# Designing a minibinder for DNA recombination-mediator protein A

The target is the viral DNA recombination-mediator protein A.

Target sequence: MKYYTGVGSRETPEHILKFIEEVAYWLAGRGYTGRSGSAAGADTAFEQGFNHHEIVNGVSDHVSFEAYLPWKGFSDIREDSTHIVTPELPNYNEALEIASTIHPAWNRLSRGAKALHTRNVYQVLGLDLNTPSCVLFCYAQPTYNKHKELTGVKGGTNTAVQLAMKHNIPIYNFYLQEDIDKVKSMMEKYKA

Starting binder sequence: MLEELLRDPLYRRVLAIAEAYADGRSGGVTLASVYNALAKAFGSDDDLMALAEREVFRAIRRR

Backbone model:
């Protein structure tokens, strides 16, 4: 089973959201199951691209979508086979521990922010916390050290990016035009 | 900043939702409604999220 992580800012621009929908549609056709969090913006665009692929091509027994939610009723979403309420999972404390080791200021986080960041661990490592995604796609402002080396991204997406970096998961960040171009090139070369 | 937050229209909307939750008279407003409003307004900024969450729950406890 092949997985990708799709995350990003609630403030992702419209033209990037449209591109994300195209990428998610293409990935479903390539046999990838997407992982996201159903937040407004980028997360929803990944989910919509998968949903569109199902509408056009029918339901697959090999490809699905996993949306990890930080609390019951998140974004007024009802639980179903696609939408997983993470605090109800038996391994939630393991995910919480992982998030606490990644976030540089964990003890300053509110209960709500802790839940959001804990949920992001599942987006990268999956339901069992031991099946890392093959690739991560995001939209978030990158951060760099004094040597111009990537250190992460701004905002809540950073937990997912940090975990991906730790696991050597390839990252494509659509804040960067070169990453958009690389993914467009892959989509042209490997038509779904 | 706290003063800026308390004047922010987004914070005032979250506070209104939290007050409806604390009142218990609106059957469709739950604790999840408060957290959804917090995340929508401030979820992109951990510091603002933490400040808004603390202030909104402090405000409804004083009632």
């Amino acid at each position: 089973m092949k997985y990708y992580t799709g995350v990003g800012s609630r403030e992702t621009p419209e033209h990037i959201l449209k591109f994300i929908e195209e990428v998610a549609y293409w990935l479903a056709g390539r046999g990838y199951t997407g992982r996201s969090g159903s937040a407004a913006g980028a997360d929803t665009a990944f989910e919509q691209g998968f949903n569109h692929h199902e509408i056009v091509n029918g339901v697959s027994d090999h490809v699905s979508f996993e949306a990890y939610l930080p609390w019951k009723g998140f974004s007024d979403i009802r639980e179903d086979s696609t939408h997983i309420v993470t605090p109800e999972l038996p391994n939630y404390n393991e995910a919480l521990e992982i998030a606490s080791t990644i976030h540089p200021a964990w003890n300053r986080l509110s209960r709500g922010a802790k839940a959001l960041h804990t949920r992001n661990v599942y987006q990268v490592l999956g339901l069992d916390l031991n099946t890392p995604s093959c690739v991560l796609f995001c939209y978030a402002q990158p951060t760099y050290n004094k040597h111009k080396e990537l250190t992460g991204v701004k905002g809540g997406t950073n937990t997912a990016v940090q975990l991906a970096m730790k696991h050597n998961i390839p990252i494509y960040n659509f804040y960067l035009q070169e990453d958009i171009d690389k993914v467009k090139s892959m989509m042209e070369k490997y038509k779904a | 900043m706290l003063e800026e937050l308390l004047r922010d229209p987004l914070y005032r909307r979250v506070l209104a939702i939290a007050e409806a939750y604390a009142d218990g008279r609106s059957g469709g407003v739950t604790l999840a409604s408060v957290y959804n409003a917090l995340a929508k307004a401030f979820g992109s900024d951990d510091d603002l999220m933490a400040l808004a969450e603390r202030e909104v729950f402090r405000a409804i406890r004083r009632r």

All structures and outcomes here are computed rather than measured, so real binding may differ.

## Helix 4 and the target surface around Gly112

What happens when the binder's Glu53 is changed to Asp?

Result: The model rates this mutant far less likely to bind, so the start remains the working design. Glu53, on helix 4, rests against target Ser110 and hydrogen-bonds to it and to the Gly112 backbone. With Asp, the binder has no dependable predicted position. The charge is unchanged, which suggests that the shorter side chain lacks the necessary reach.

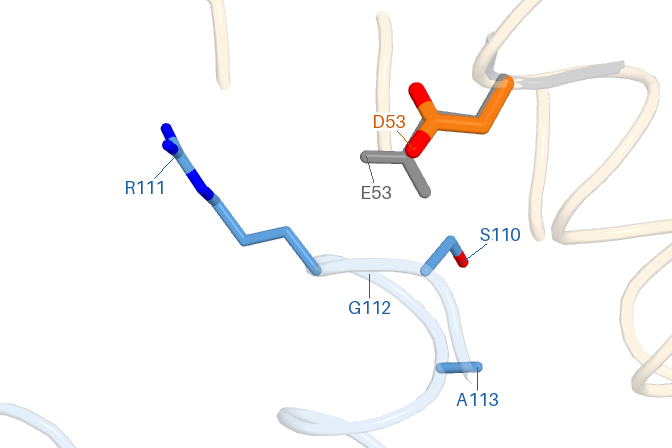
Glu53 to Asp, overlaid on the earlier design's pose near target Ser110 and Gly112, with the old side chain gray, the new one orange and target residues blue. Throughout, dashed lines are the polar contacts of just the one model drawn; the text follows the consensus of the predictions, so the two can differ.

How does Met49 to Asn, a turn earlier on the same helix, fare?

Result: Predicted binding becomes much less likely, and Met49 stays. Methionine lies against target Gly112, whereas the mutant cannot be placed reliably. Glycine leaves its backbone exposed, and a long, nonpolar side chain probably covers that surface better than a polar one.

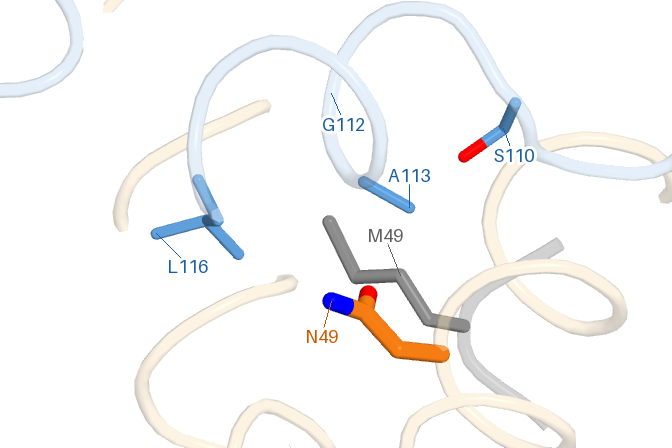
Met49 to Asn, with target Gly112, Ala113 and Leu116.

What does Asp46 to Ala do on the binder's helix 4?

Result: By the model, the mutant is far less likely to bind, and it is set aside. Asp46 hydrogen-bonds to target His103 and His117 and sits against Leu109 and His117. Alanine's methyl group cannot make those bonds, which may be why the modelled complex becomes uncertain.

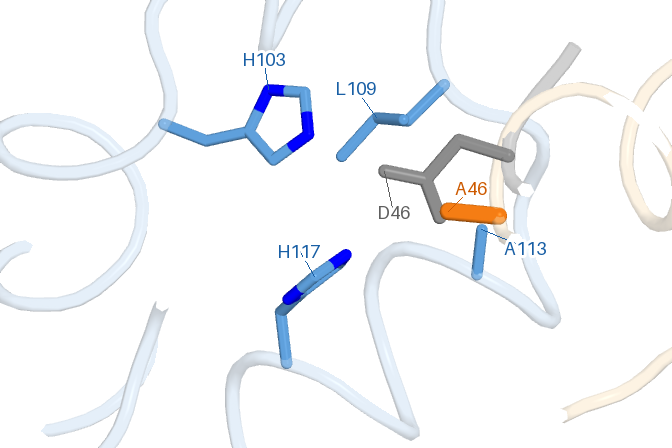
Asp46 to Ala, among target His103, Leu109 and His117.

## The loop before helix 4

What follows from Ser44 to Lys in this binder loop?

Result: The modelled chance of binding falls steeply, so the working design keeps serine. Ser44 only grazes target Arg10, Gly155 and Gly156, leaving little contact to lose, yet the mutant has no clear placement. A long, positive side chain may be repelled by Arg10.

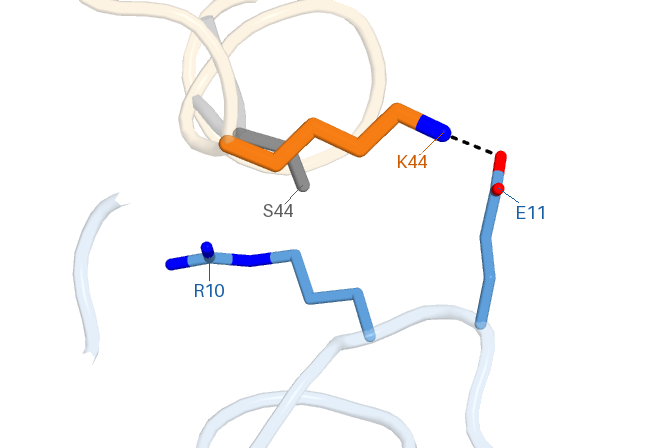
Ser44 to Lys, near target Arg10 and Glu11.

## Helix 3 and the target's Trp71 loop

How does the binder respond to Ala39 to Tyr?

Result: It is about as likely to bind as before, by the model, and alanine is retained. Ala39 touches target Trp71. Tyrosine reaches Arg10, Phe74 and Leu116 as well, and its backbone hydrogen-bonds to Arg10. Elsewhere, binder Ser44 gains a hydrogen bond to Arg10 and binder Met49 meets Leu116, while binder Asp46 loses its packing against target His117. The ring evidently fits, but the extra contact brings no clear predicted benefit.

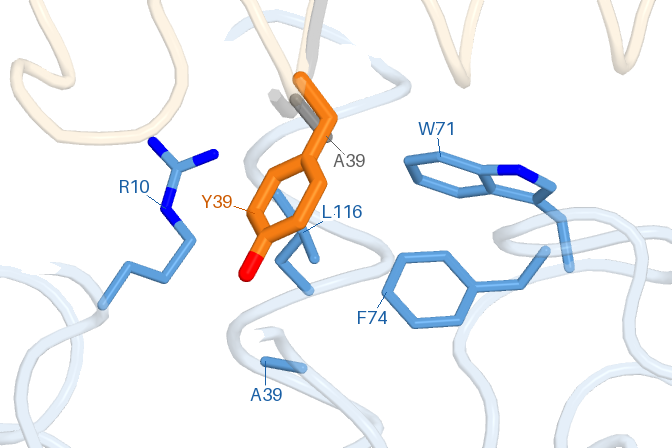
Binder Ala39 to Tyr, with target Arg10, Trp71, Phe74 and Leu116.

What about Asn36 to Glu, a turn back along helix 3?

Result: This mutant is predicted to be much less likely to bind and is dropped. Asn36 hydrogen-bonds to target Trp71 and the backbone of Gly73 and Ser75, while leaning on Phe74. No trustworthy arrangement emerges with glutamate. Asparagine's amide both donates and accepts hydrogen bonds, and a longer, charged group that only accepts them probably mismatches this loop.

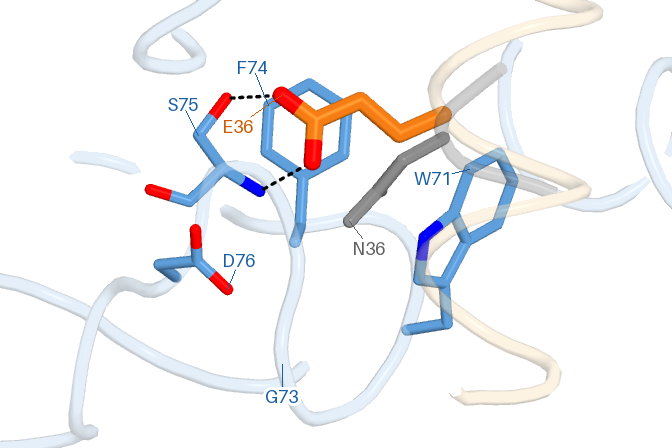
Asn36 to Glu, beside target Trp71, Gly73, Phe74 and Ser75.

Does Ala32 to Glu, further back on that helix, change the prediction?

Result: Binding is less likely in the model, so Ala32 remains. Alanine just brushes target Trp71 and Lys72. Glutamate could in principle pair with that lysine, but the mutant's position is too uncertain to show this, and the contacts do not explain the decline.

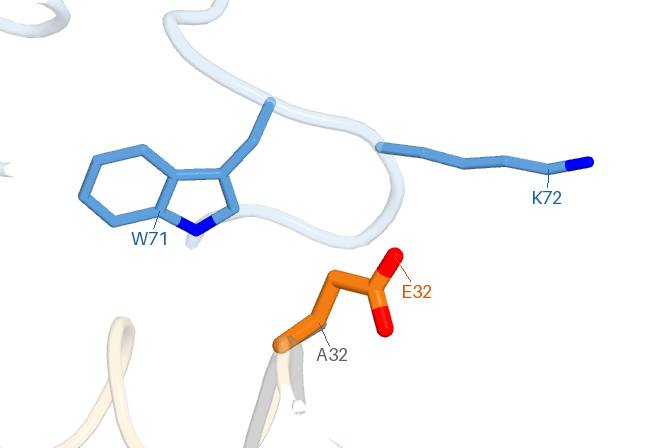
Ala32 to Glu, next to target Trp71 and Lys72.

## The target loops around Ser110 and Gly73

Where does Ala50 to Ile, on helix 4, leave the binder?

Result: It comes out less likely to bind, by the model, and the replacement is not kept. Ala50 makes only glancing contact with target Arg108 and Ser110, and the mutant has no well-defined fit. A branched, nonpolar side chain may crowd this loop while offering its polar groups no partner.

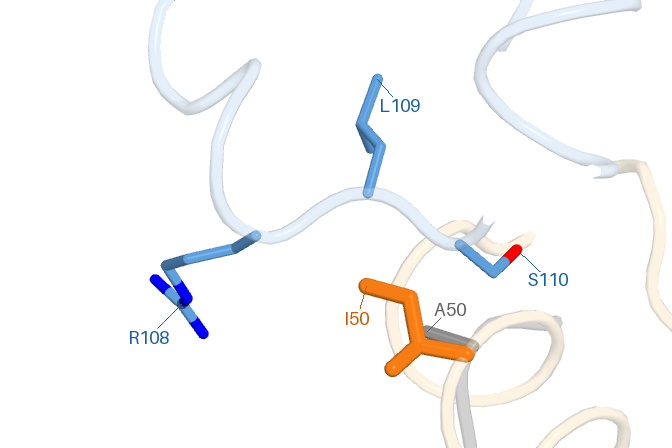
Ala50 to Ile, facing target Arg108, Leu109 and Ser110.

What is the effect of Asn36 to Val on the binder's helix 3?

Result: The model makes binding far less likely, and Asn36 stays. Valine's side chain cannot reproduce the hydrogen bonds to target Trp71, Gly73 and Ser75, and the complex is left unresolved. Since both a charged and a nonpolar replacement fare badly, the amide itself seems to matter.

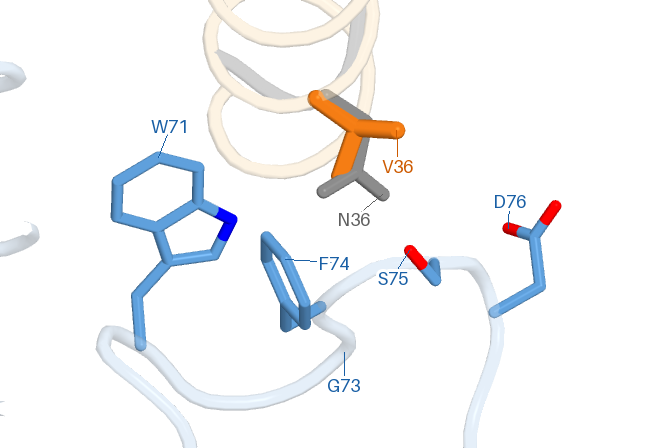
Asn36 to Val, overlaid on the earlier design's pose beside target Trp71, Gly73 and Ser75.

## Helix 3 between target Arg10 and Trp71

What happens with Lys40 to Asp in the binder?

Result: This mutant is far more likely to bind, by the model, and becomes the working design. Lys40 scarcely meets target Arg10, whereas Asp40 forms a salt bridge with it. Reversing the charge plausibly turns repulsion into attraction.

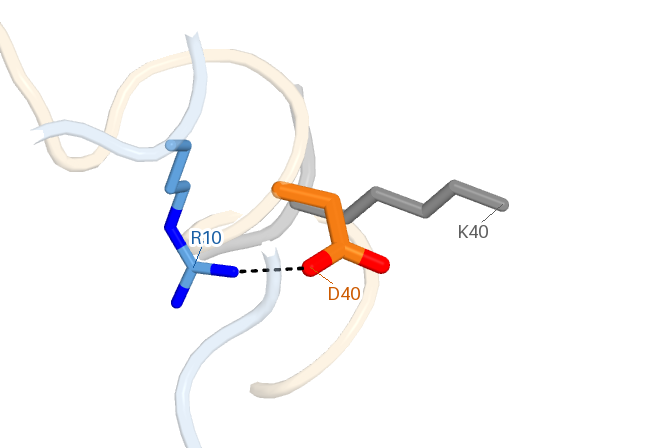
Lys40 to Asp, with target Arg10.

How does Asp40 to Leu compare with this working design?

Result: The predicted likelihood of binding drops sharply, so Asp40 is carried forward. Leucine gives up the salt bridge and only skims the target's Arg10 and Ala40. This suggests that aspartate contributes through its negative charge, beyond simply removing lysine.

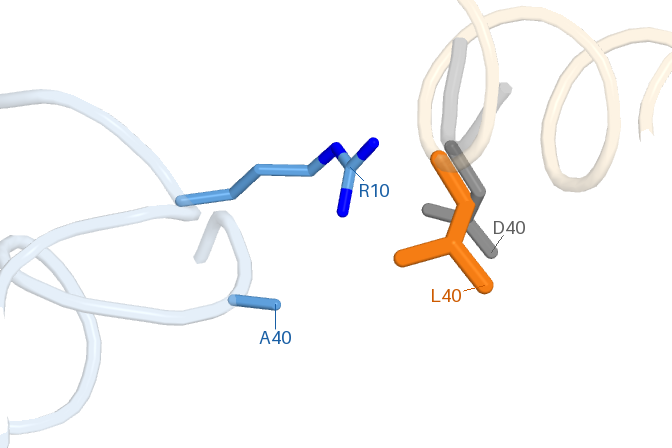
Binder Asp40 to Leu, near the target's Arg10 and Ala40.

With Asp40 in the binder, what does Asn36 to Glu do?

Result: Once again the model finds the mutant much less likely to bind, and the working design is unchanged. Asn36's hydrogen bonds to target Trp71, Gly73 and Ser75 give way to an uncertain placement. Having Asp40 nearby apparently cannot compensate.

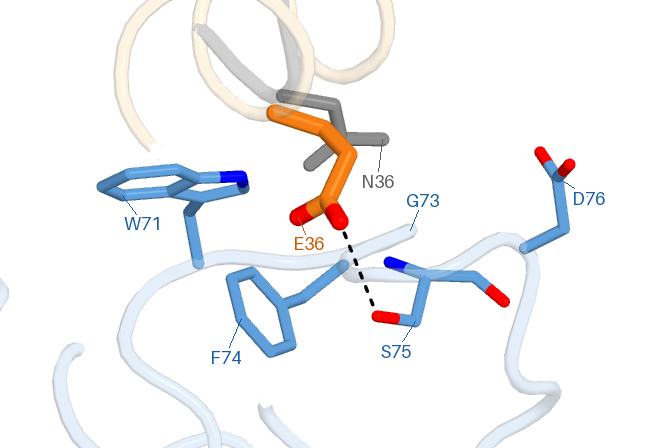
Asn36 to Glu, with target Trp71, Gly73, Ser75 and Asp76.

## Helix 4 and the target's Ser110 loop

What comes of Ala50 to Asn in the binder?

Result: Binding becomes more likely, by the model, and Asn50 joins Asp40 in the working design. Before this replacement, Ala50 simply rests on target Ser110. Asparagine hydrogen-bonds to Ser110 and to the backbone of Arg108 and Ser110, and lies against Leu109. Binder Met49 also gains contact with target Ala113. Isoleucine is also larger than alanine, so the benefit probably comes from polar bonding rather than size.

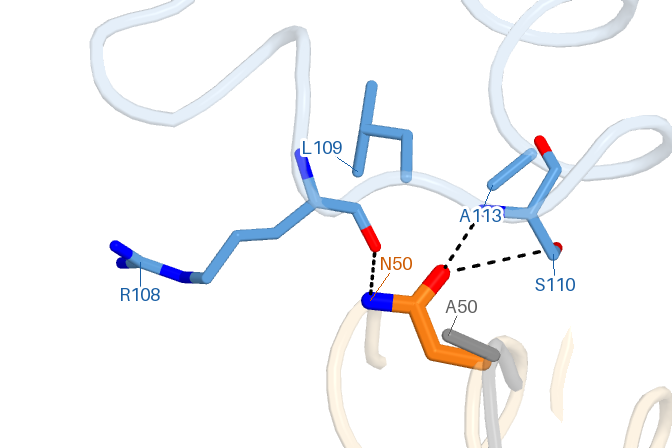
Ala50 to Asn, alongside target Arg108, Leu109, Ser110 and Ala113.

And Met49 to Glu, at the neighboring binder position?

Result: The mutant is computed to be far less likely to bind, so methionine is kept. Met49 now covers target Gly112 and Ala113, while glutamate yields no convincing complex. As with asparagine at position 49, burying a polar group against this patch is probably costly.

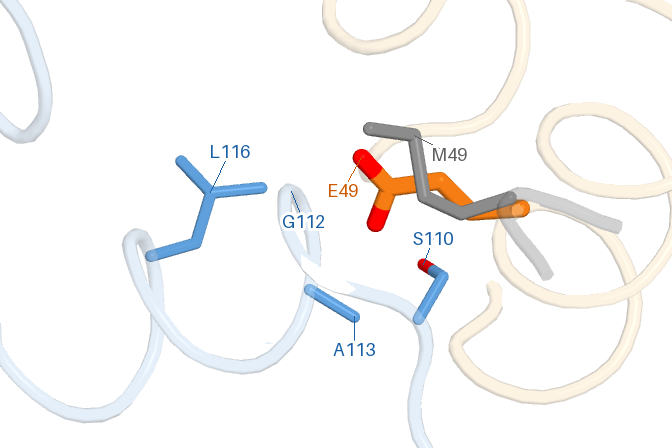
Met49 to Glu, opposite target Gly112, Ala113 and Leu116.

## The binder loop facing target Arg10

How does Ser44 to Asp affect the binder?

Result: The model judges it more likely to bind, and the working design takes on Asp44. Serine has only faint contact with target Arg10, Glu11, Gly155 and Gly156. Aspartate nestles against target Ser9 and Arg10, hydrogen-bonds to Ser9 and the Arg10 backbone, and forms a salt bridge with Arg10. Together with the lysine mutant, this points to a preference for negative charge here.

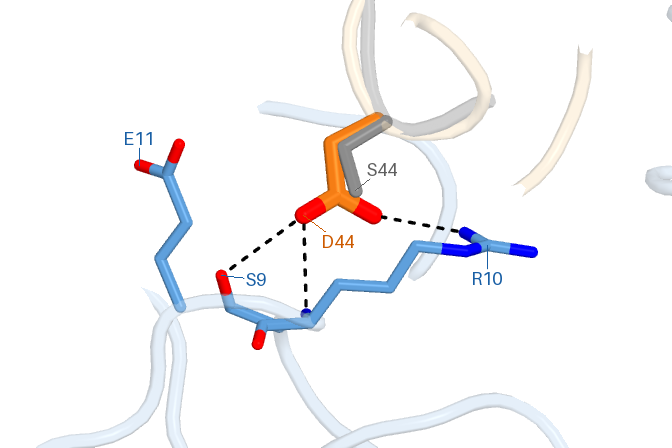
Ser44 to Asp, with target Ser9, Arg10 and Glu11.

## The whole interface

The best design overall combines Lys40 to Asp, Ala50 to Asn and Ser44 to Asp. By the model, it is far more likely to bind than the start, and its interface is predicted with confidence.

Final binder sequence: MLEELLRDPLYRRVLAIAEAYADGRSGGVTLASVYNALADAFGDDDDLMNLAEREVFRAIRRR

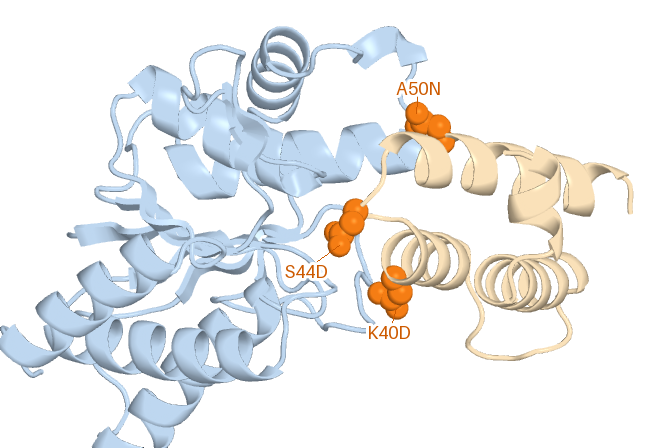
The final complex, with the target pale blue, the binder pale orange and the side chains that differ from the start as orange spheres.

Near target Arg10, the predictions favor aspartate at binder positions 40 and 44, and disfavor lysine at either or leucine at 40. Asp44 holds the salt bridge in the final model, where Asp40 is not among the main contacts, so the two may not engage Arg10 together.

At the target's Trp71 loop, they favor the amide of binder Asn36 over glutamate or valine, with binder Tyr35 and Ala39 lying against the tryptophan. Tyrosine at 39 is tolerated without clear gain, and alanine is preferred to glutamate at 32.

Along binder helix 4, they favor Asp46 for the target's His103 and His117, nonpolar Met49 over Gly112 and Ala113, and hydrogen-bonding Asn50 and Glu53 around Ser110. Binder Arg54 bonds to the target's Arg108 backbone, though, like Tyr35, it is never varied. The predictions argue against removing the acid at 46, making 49 polar, placing nonpolar bulk at 50 or shortening the side chain at 53.